Designing a minibinder against a YopX domain protein

The site on this YopX protein domain-containing protein from Bacteroidota poses a mixed chemical problem. Aromatic side chains on its strands lie beside loops rich in aspartate and glycine, so a binder has to deal with greasy rings, negative charge and bare backbone within one small area. Everything said here about binding, structures and outcomes alike, is computed rather than measured.

The target sequence is: MKYYKYKWNELRGDQFDNWGFSMWYFEIGEDEFPNRQIEIYDNGKKLKYSQENLDDKYGGLGDQKLDLSEFNEIECTKIEFENNWN

The starting design, a helical minibinder of 69 residues, is: QSEAEIEALLRRLHEQAGGRAGKIATSGRFRRLWAPAAQRFTEAERARIRPIRRRLFARLLREEREAAQ

This is the structural model for those sequences.
């Protein structure tokens, strides 16, 4: 597993814009798909997705291979990911 | 509801999200657009749609990479 984080520099674009901006955390499998995903919003809202919790009314676990070169600016450790997951 | 009709819906949402397969922003916007549309489907239907969606996105990513060469 590889761990990445990404600062999302735009609002959601839906009725939850007042949650603010967000930091996204990804646990990426060797197949380049997200295995677990965390979204932490400025207002403190935390969304967590996994194979056991794929979707909700706010979004869901990504199901696309991602261009991993986009993560070059911000590294994330497994420990940092787990601290935000728990 | 046919696989072709589902694929057409998914493709439309992908274009609304930015149309750039593999990009984090497109993927994130797609999931947000899909969430309300998915509420019209049962859990079983969403599970059936998931592999259709994954196959579509794998194809779109391959096409985008080929077009960029």

Each mutant is made from the working design, meaning the best one so far, and is compared with it.

The first substitution, K23->S, replaces a binder loop lysine that forms a salt bridge with target D67. Predicted binding is about the same. The serine only grazes target L66 and E70, but new contacts elsewhere, including a salt bridge from binder R31 to target D63, may compensate. The working design keeps its lysine.

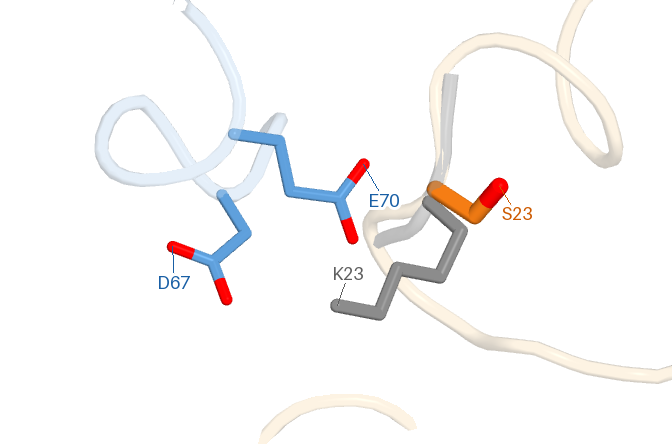
K23->S beside target D67 and E70, with the old side chain gray, the new one orange and target residues blue. In every panel, a dashed line is a polar contact in that particular model; the description keeps to bonds found in a majority of the models.

Next come S27->W and R31->Q in the binder's second helix. S27 brushes target Q64 and L66, while R31 lies against target G60 and hydrogen bonds to the backbone of target L61. This mutant is expected to be a comparable binder and is not kept. The tryptophan covers target L61 through Q64, and the glutamine bonds to the backbone of target G60, so gains and losses may cancel.

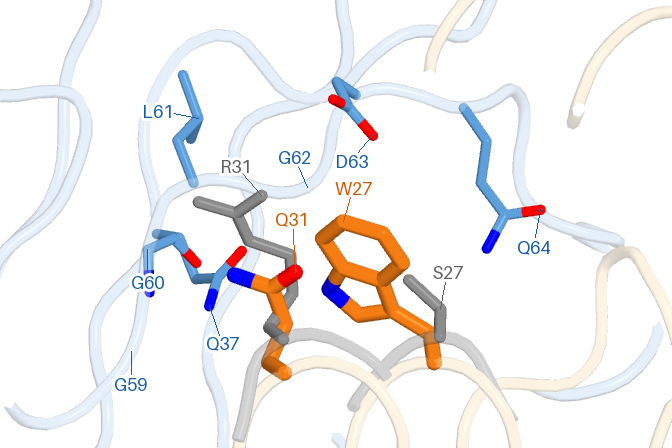
S27->W and R31->Q with target Q37 and the loop from G59 to Q64.

In the third helix, R54->Y and F57->N change an arginine resting on target F33 and D63 and a phenylalanine resting on target Q64. A much weaker binder is expected, and the pair is dropped. The mutant cannot be placed reliably on the target. Losing a positive charge or the phenylalanine's packing could each be responsible.

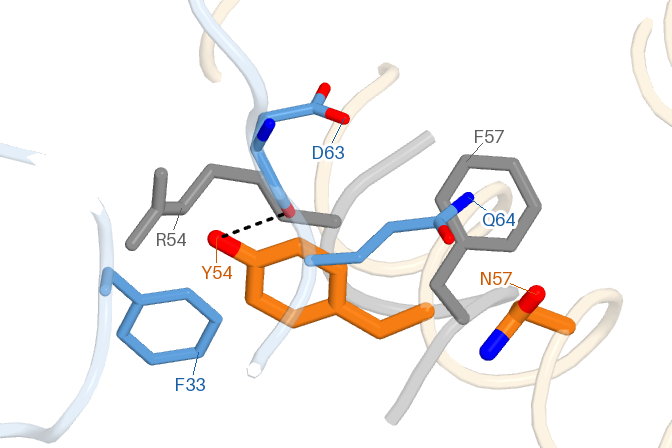
R54->Y and F57->N near target F33, D63 and Q64.

R32->E and R53->K alter two binder arginines. R32 lies against target W8 and the like-charged R12, and R53 forms a salt bridge with target D63. The mutant is expected to be a weaker binder and is set aside. No dependable binding geometry emerges. Glutamate might seem a natural partner for target R12, but arginine's broad contact with the tryptophan may matter more.

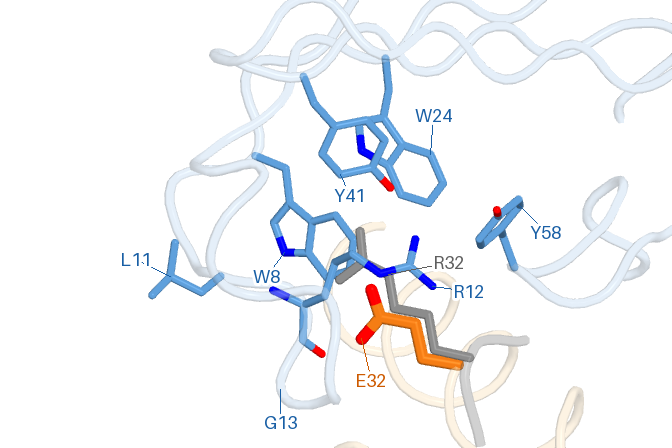
R32->E among target W8, R12, W24 and Y41.

A21->V enlarges a binder loop residue that skims target Q64, and R53->A removes the side chain paired with target D63. Together they are expected to give a stronger binder, which becomes the working design. Both new residues make only light contact. However, binder R31 now pairs with target D63, and binder R50 reaches the backbone of target L61, suggesting that other arginines rearrange to serve this loop.

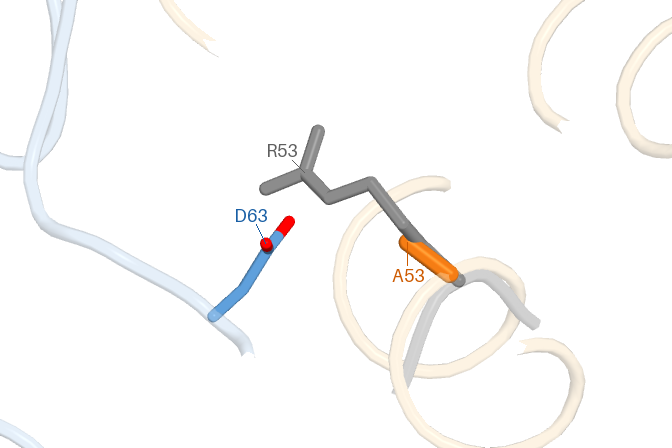
R53->A next to target D63.

In the second helix, A25->R replaces an alanine touching target W8, and S27->V replaces a serine at the fringe of target G62, D63, Q64 and L66. The result is expected to be a stronger binder, and both substitutions carry forward. R25 keeps the contact with target W8, hydrogen bonds to Y6 and forms a salt bridge with E10. V27 settles against target G62, Q64 and L66. Arginine plausibly suits a patch where rings adjoin an acid, while valine adds nonpolar packing, though their contributions cannot be separated.

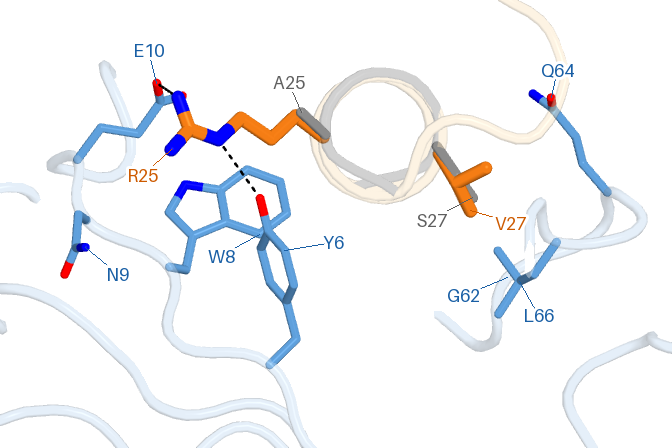
A25->R and S27->V with target Y6, W8, E10, G62, Q64 and L66.

F30->Y, R31->Q and R32->Q change consecutive binder residues. F30 grazes target D63, R31 lies along target G59 to G62 and pairs with D55 and D63, and R32 rests on target W8 and R12. This mutant is expected to be a much weaker binder and is discarded. Its placement is uncertain. Since glutamine at 31 is tolerated in an earlier mutant, suspicion falls on the other substitutions or on the combination.

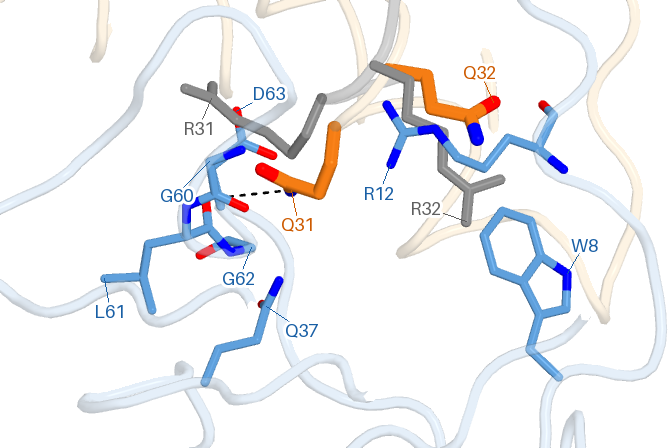
R31->Q and R32->Q with target W8, R12 and G60 to D63.

I24->L comes with G28->P. Binder I24 nestles among target Y6, W8, F26, E70 and F71, while G28 sits just within reach of target W8 and W24. The prediction is for a weaker binder, so neither is kept. Proline contacts both tryptophans, but leucine retains only target Y6 and F71, and binder R25 loses its hold on target Y6 and W8. Leucine's different branching may fit the aromatic cluster less well, and proline may strain the helix.

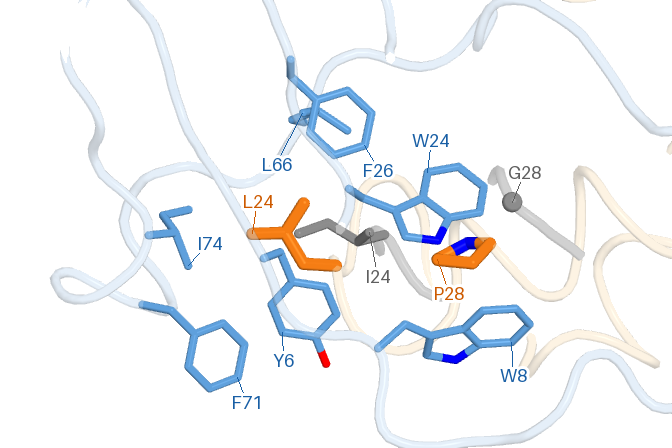
I24->L and G28->P among target Y6, W8, W24, F26 and F71.

R25->G, R29->E and R31->E replace three second-helix arginines. R25 and R29 both touch target W8 and pair with E10, while R31 pairs with target D55 and D63. A much weaker binder is expected, and the working design stands. There is no trustworthy model of the complex, but exchanging positive charges for negative ones opposite an acidic surface is a likely cause.

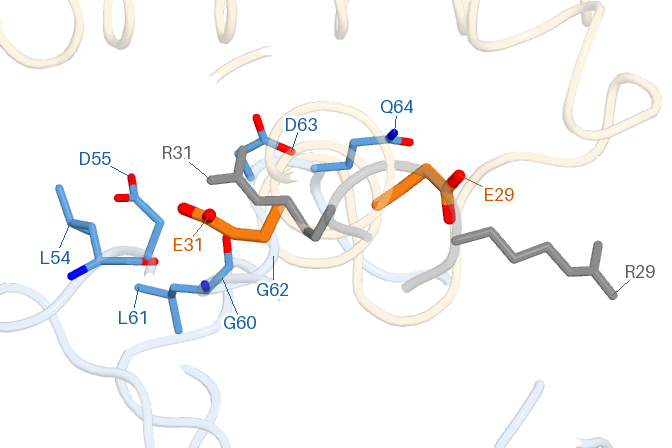
R29->E and R31->E, overlaid on the earlier design's pose, near target L54, D55 and G60 to Q64.

Another mutant combines R29->H, F30->D and R32->F. The two arginines contact target W8, R29 also pairs with target E10, and F30 lightly touches target D63. It is expected to be a much weaker binder and is not retained. With no reliable placement, one can only infer that rings do not replace these arginines well, or that aspartate is unwelcome near target D63.

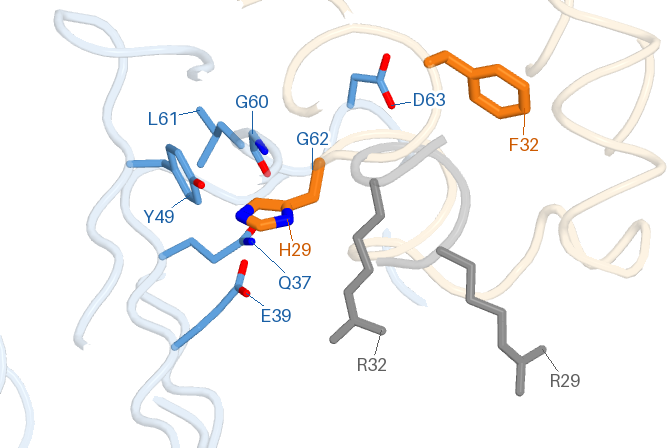
R29->H and R32->F, overlaid on the earlier design's pose, near target Q37, E39, Y49 and G60 to D63.

R25->P, P36->E and Q39->E span the second helix. R25 engages target Y6, W8 and E10, P36 has no lasting contact, and Q39 touches target K57 and the backbone of D56. These are expected to make a much weaker binder and are dropped. The binding geometry is unresolved. Proline cannot reproduce arginine's polar contacts, and the added acids may be repelled by the target.

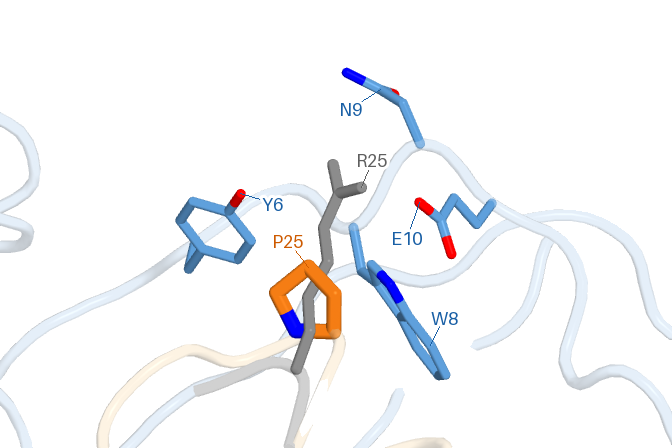
R25->P beside target Y6, W8, N9 and E10.

R25->V and R54->M put nonpolar side chains in place of that same arginine and the one resting on target F33. Here too the expectation is a much weaker binder, and both arginines stay. The mutant has no convincing position on the target. No acid is added this time, which suggests that losing the arginines' charge and contacts is costly enough.

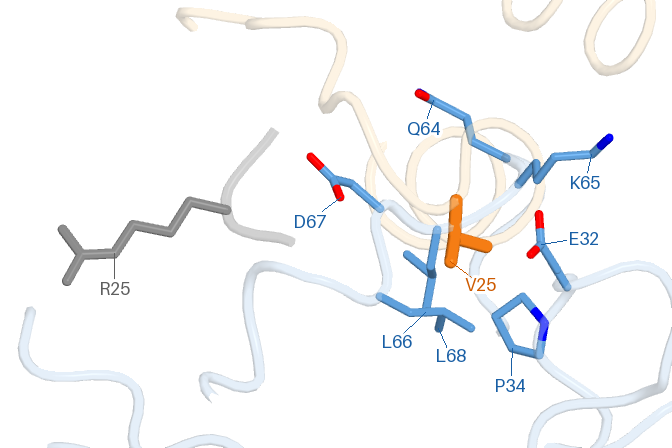
R25->V, overlaid on the earlier design's pose, near target E32, P34 and Q64 to L68.

L61->E changes a residue in the binder's third helix that has no persistent target contact in the working design. The mutant is expected to be a stronger binder and is adopted. The glutamate makes no lasting contact either. Elsewhere, binder F30 gains packing against target D63, while binder R46 loses its salt bridge to target D55. The contacts do not explain this gain.

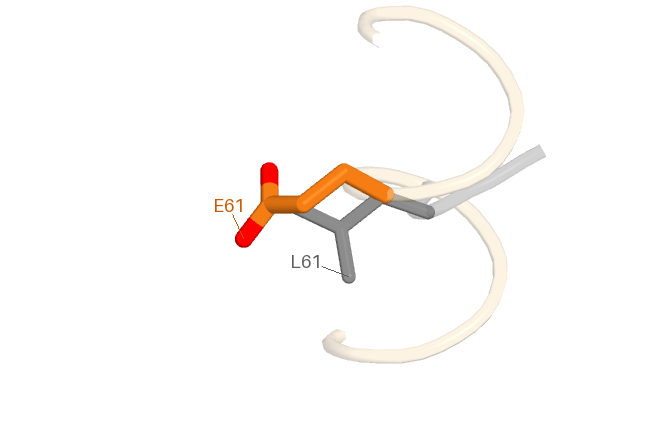
Binder L61->E, with no target residue close enough to draw.

R31->E, F41->Y and A53->R come together. Binder R31 pairs with target D55 and D63 and bonds to the backbone of target L54 and L61, whereas F41 and A53 make no steady contact. The combination is expected to be a stronger binder and becomes the working design. E31 lies along target G59 to G62 despite the nearby negative charge of D63, and Y41 stays out of steady contact. The restored R53 pairs with target D63, binder R46 regains target D55, and binder R50 bonds to the backbone of target L54 and L61. The third helix seems to take over the polar work of R31, so the glutamate need not be helpful itself.

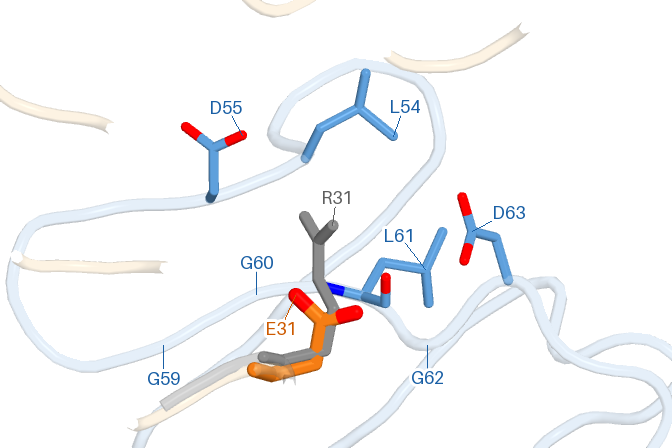
R31->E with target L54, D55 and G59 to D63.

H14->Y, G22->A and R50->L affect separate parts of the binder. H14 in the first helix brushes target Q64, and G22 in the loop bonds through its backbone to target Q64 and D67. R50 adds salt bridges with target D55 and D63 to its backbone contacts. This is expected to be a much weaker binder and is not kept. Y14 remains peripheral, and A22 keeps the bond to target D67 but not to Q64. L50 scarcely reaches the target, and binder R46 loses target D55. The loss of R50's polar network is the likeliest explanation, though it is not tested alone.

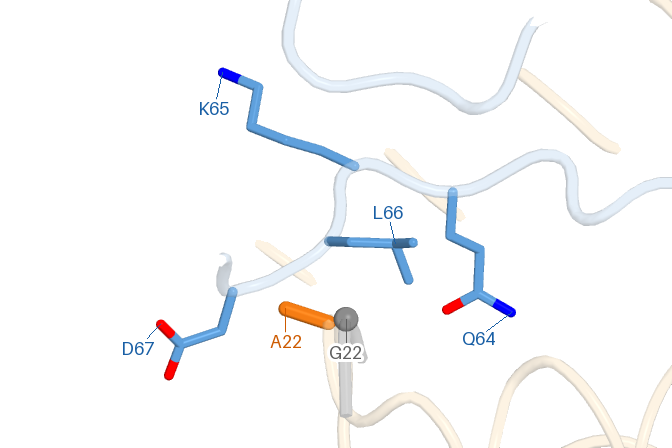
G22->A alongside target Q64 to D67.

K23->H and E31->K replace the binder lysine contacting target D67 and E70 and the glutamate lying along target G59 to G62. A much weaker binder is expected, leaving the working design unchanged. H23 hydrogen bonds to target E70, and K31 forms salt bridges with target D55 and D63. Yet binder R46 loses its salt bridge and R50 its bonds to the target backbone. A positive residue at 31 is acceptable in earlier designs, so the lysine may be competing with the third helix as now arranged. The histidine could also contribute.

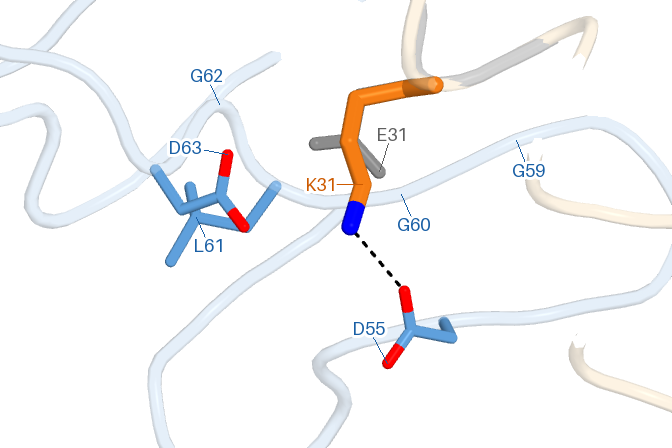
E31->K with target D55 and G59 to D63.

The best design overall carries A21->V, A25->R, S27->V, R31->E, F41->Y and L61->E, with position 53 back to arginine. It is expected to be a much stronger binder than the start, and its interface is predicted with confidence.

Its sequence is: QSEAEIEALLRRLHEQAGGRVGKIRTVGRFERLWAPAAQRYTEAERARIRPIRRRLFARLEREEREAAQ

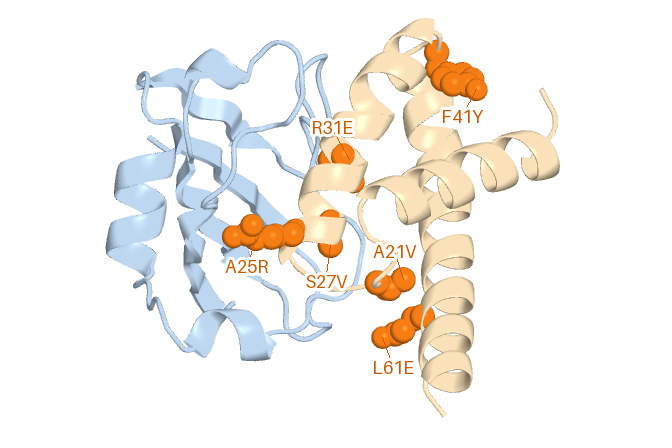
The final complex, with the target pale blue, the binder pale orange and side chains that differ from the start as orange spheres.

On the aromatic side of this target, the predictions favor isoleucine at binder position 24, among target Y6, W8, F26 and F71. They also favor arginines at 25, 29 and 32 around target W8, with the first two reaching target E10. A compact valine at 27 suits target Q64 and L66, and glycine at 22 presents its backbone to target Q64 and D67.

Along the acidic loop, they favor arginines at binder positions 46, 50 and 53 to engage target D55, D63 and nearby backbone, supported by binder R54 on target F33 and binder F57 on target Q64. Position 31 accepts different side chains, with the preferred charge apparently depending on its neighbors. The changes to avoid, judging mostly from combined substitutions, are removing the arginines at 25, 29, 32, 50 or 54, putting proline early in the second helix, and adding a positive charge where the target's acids already have partners.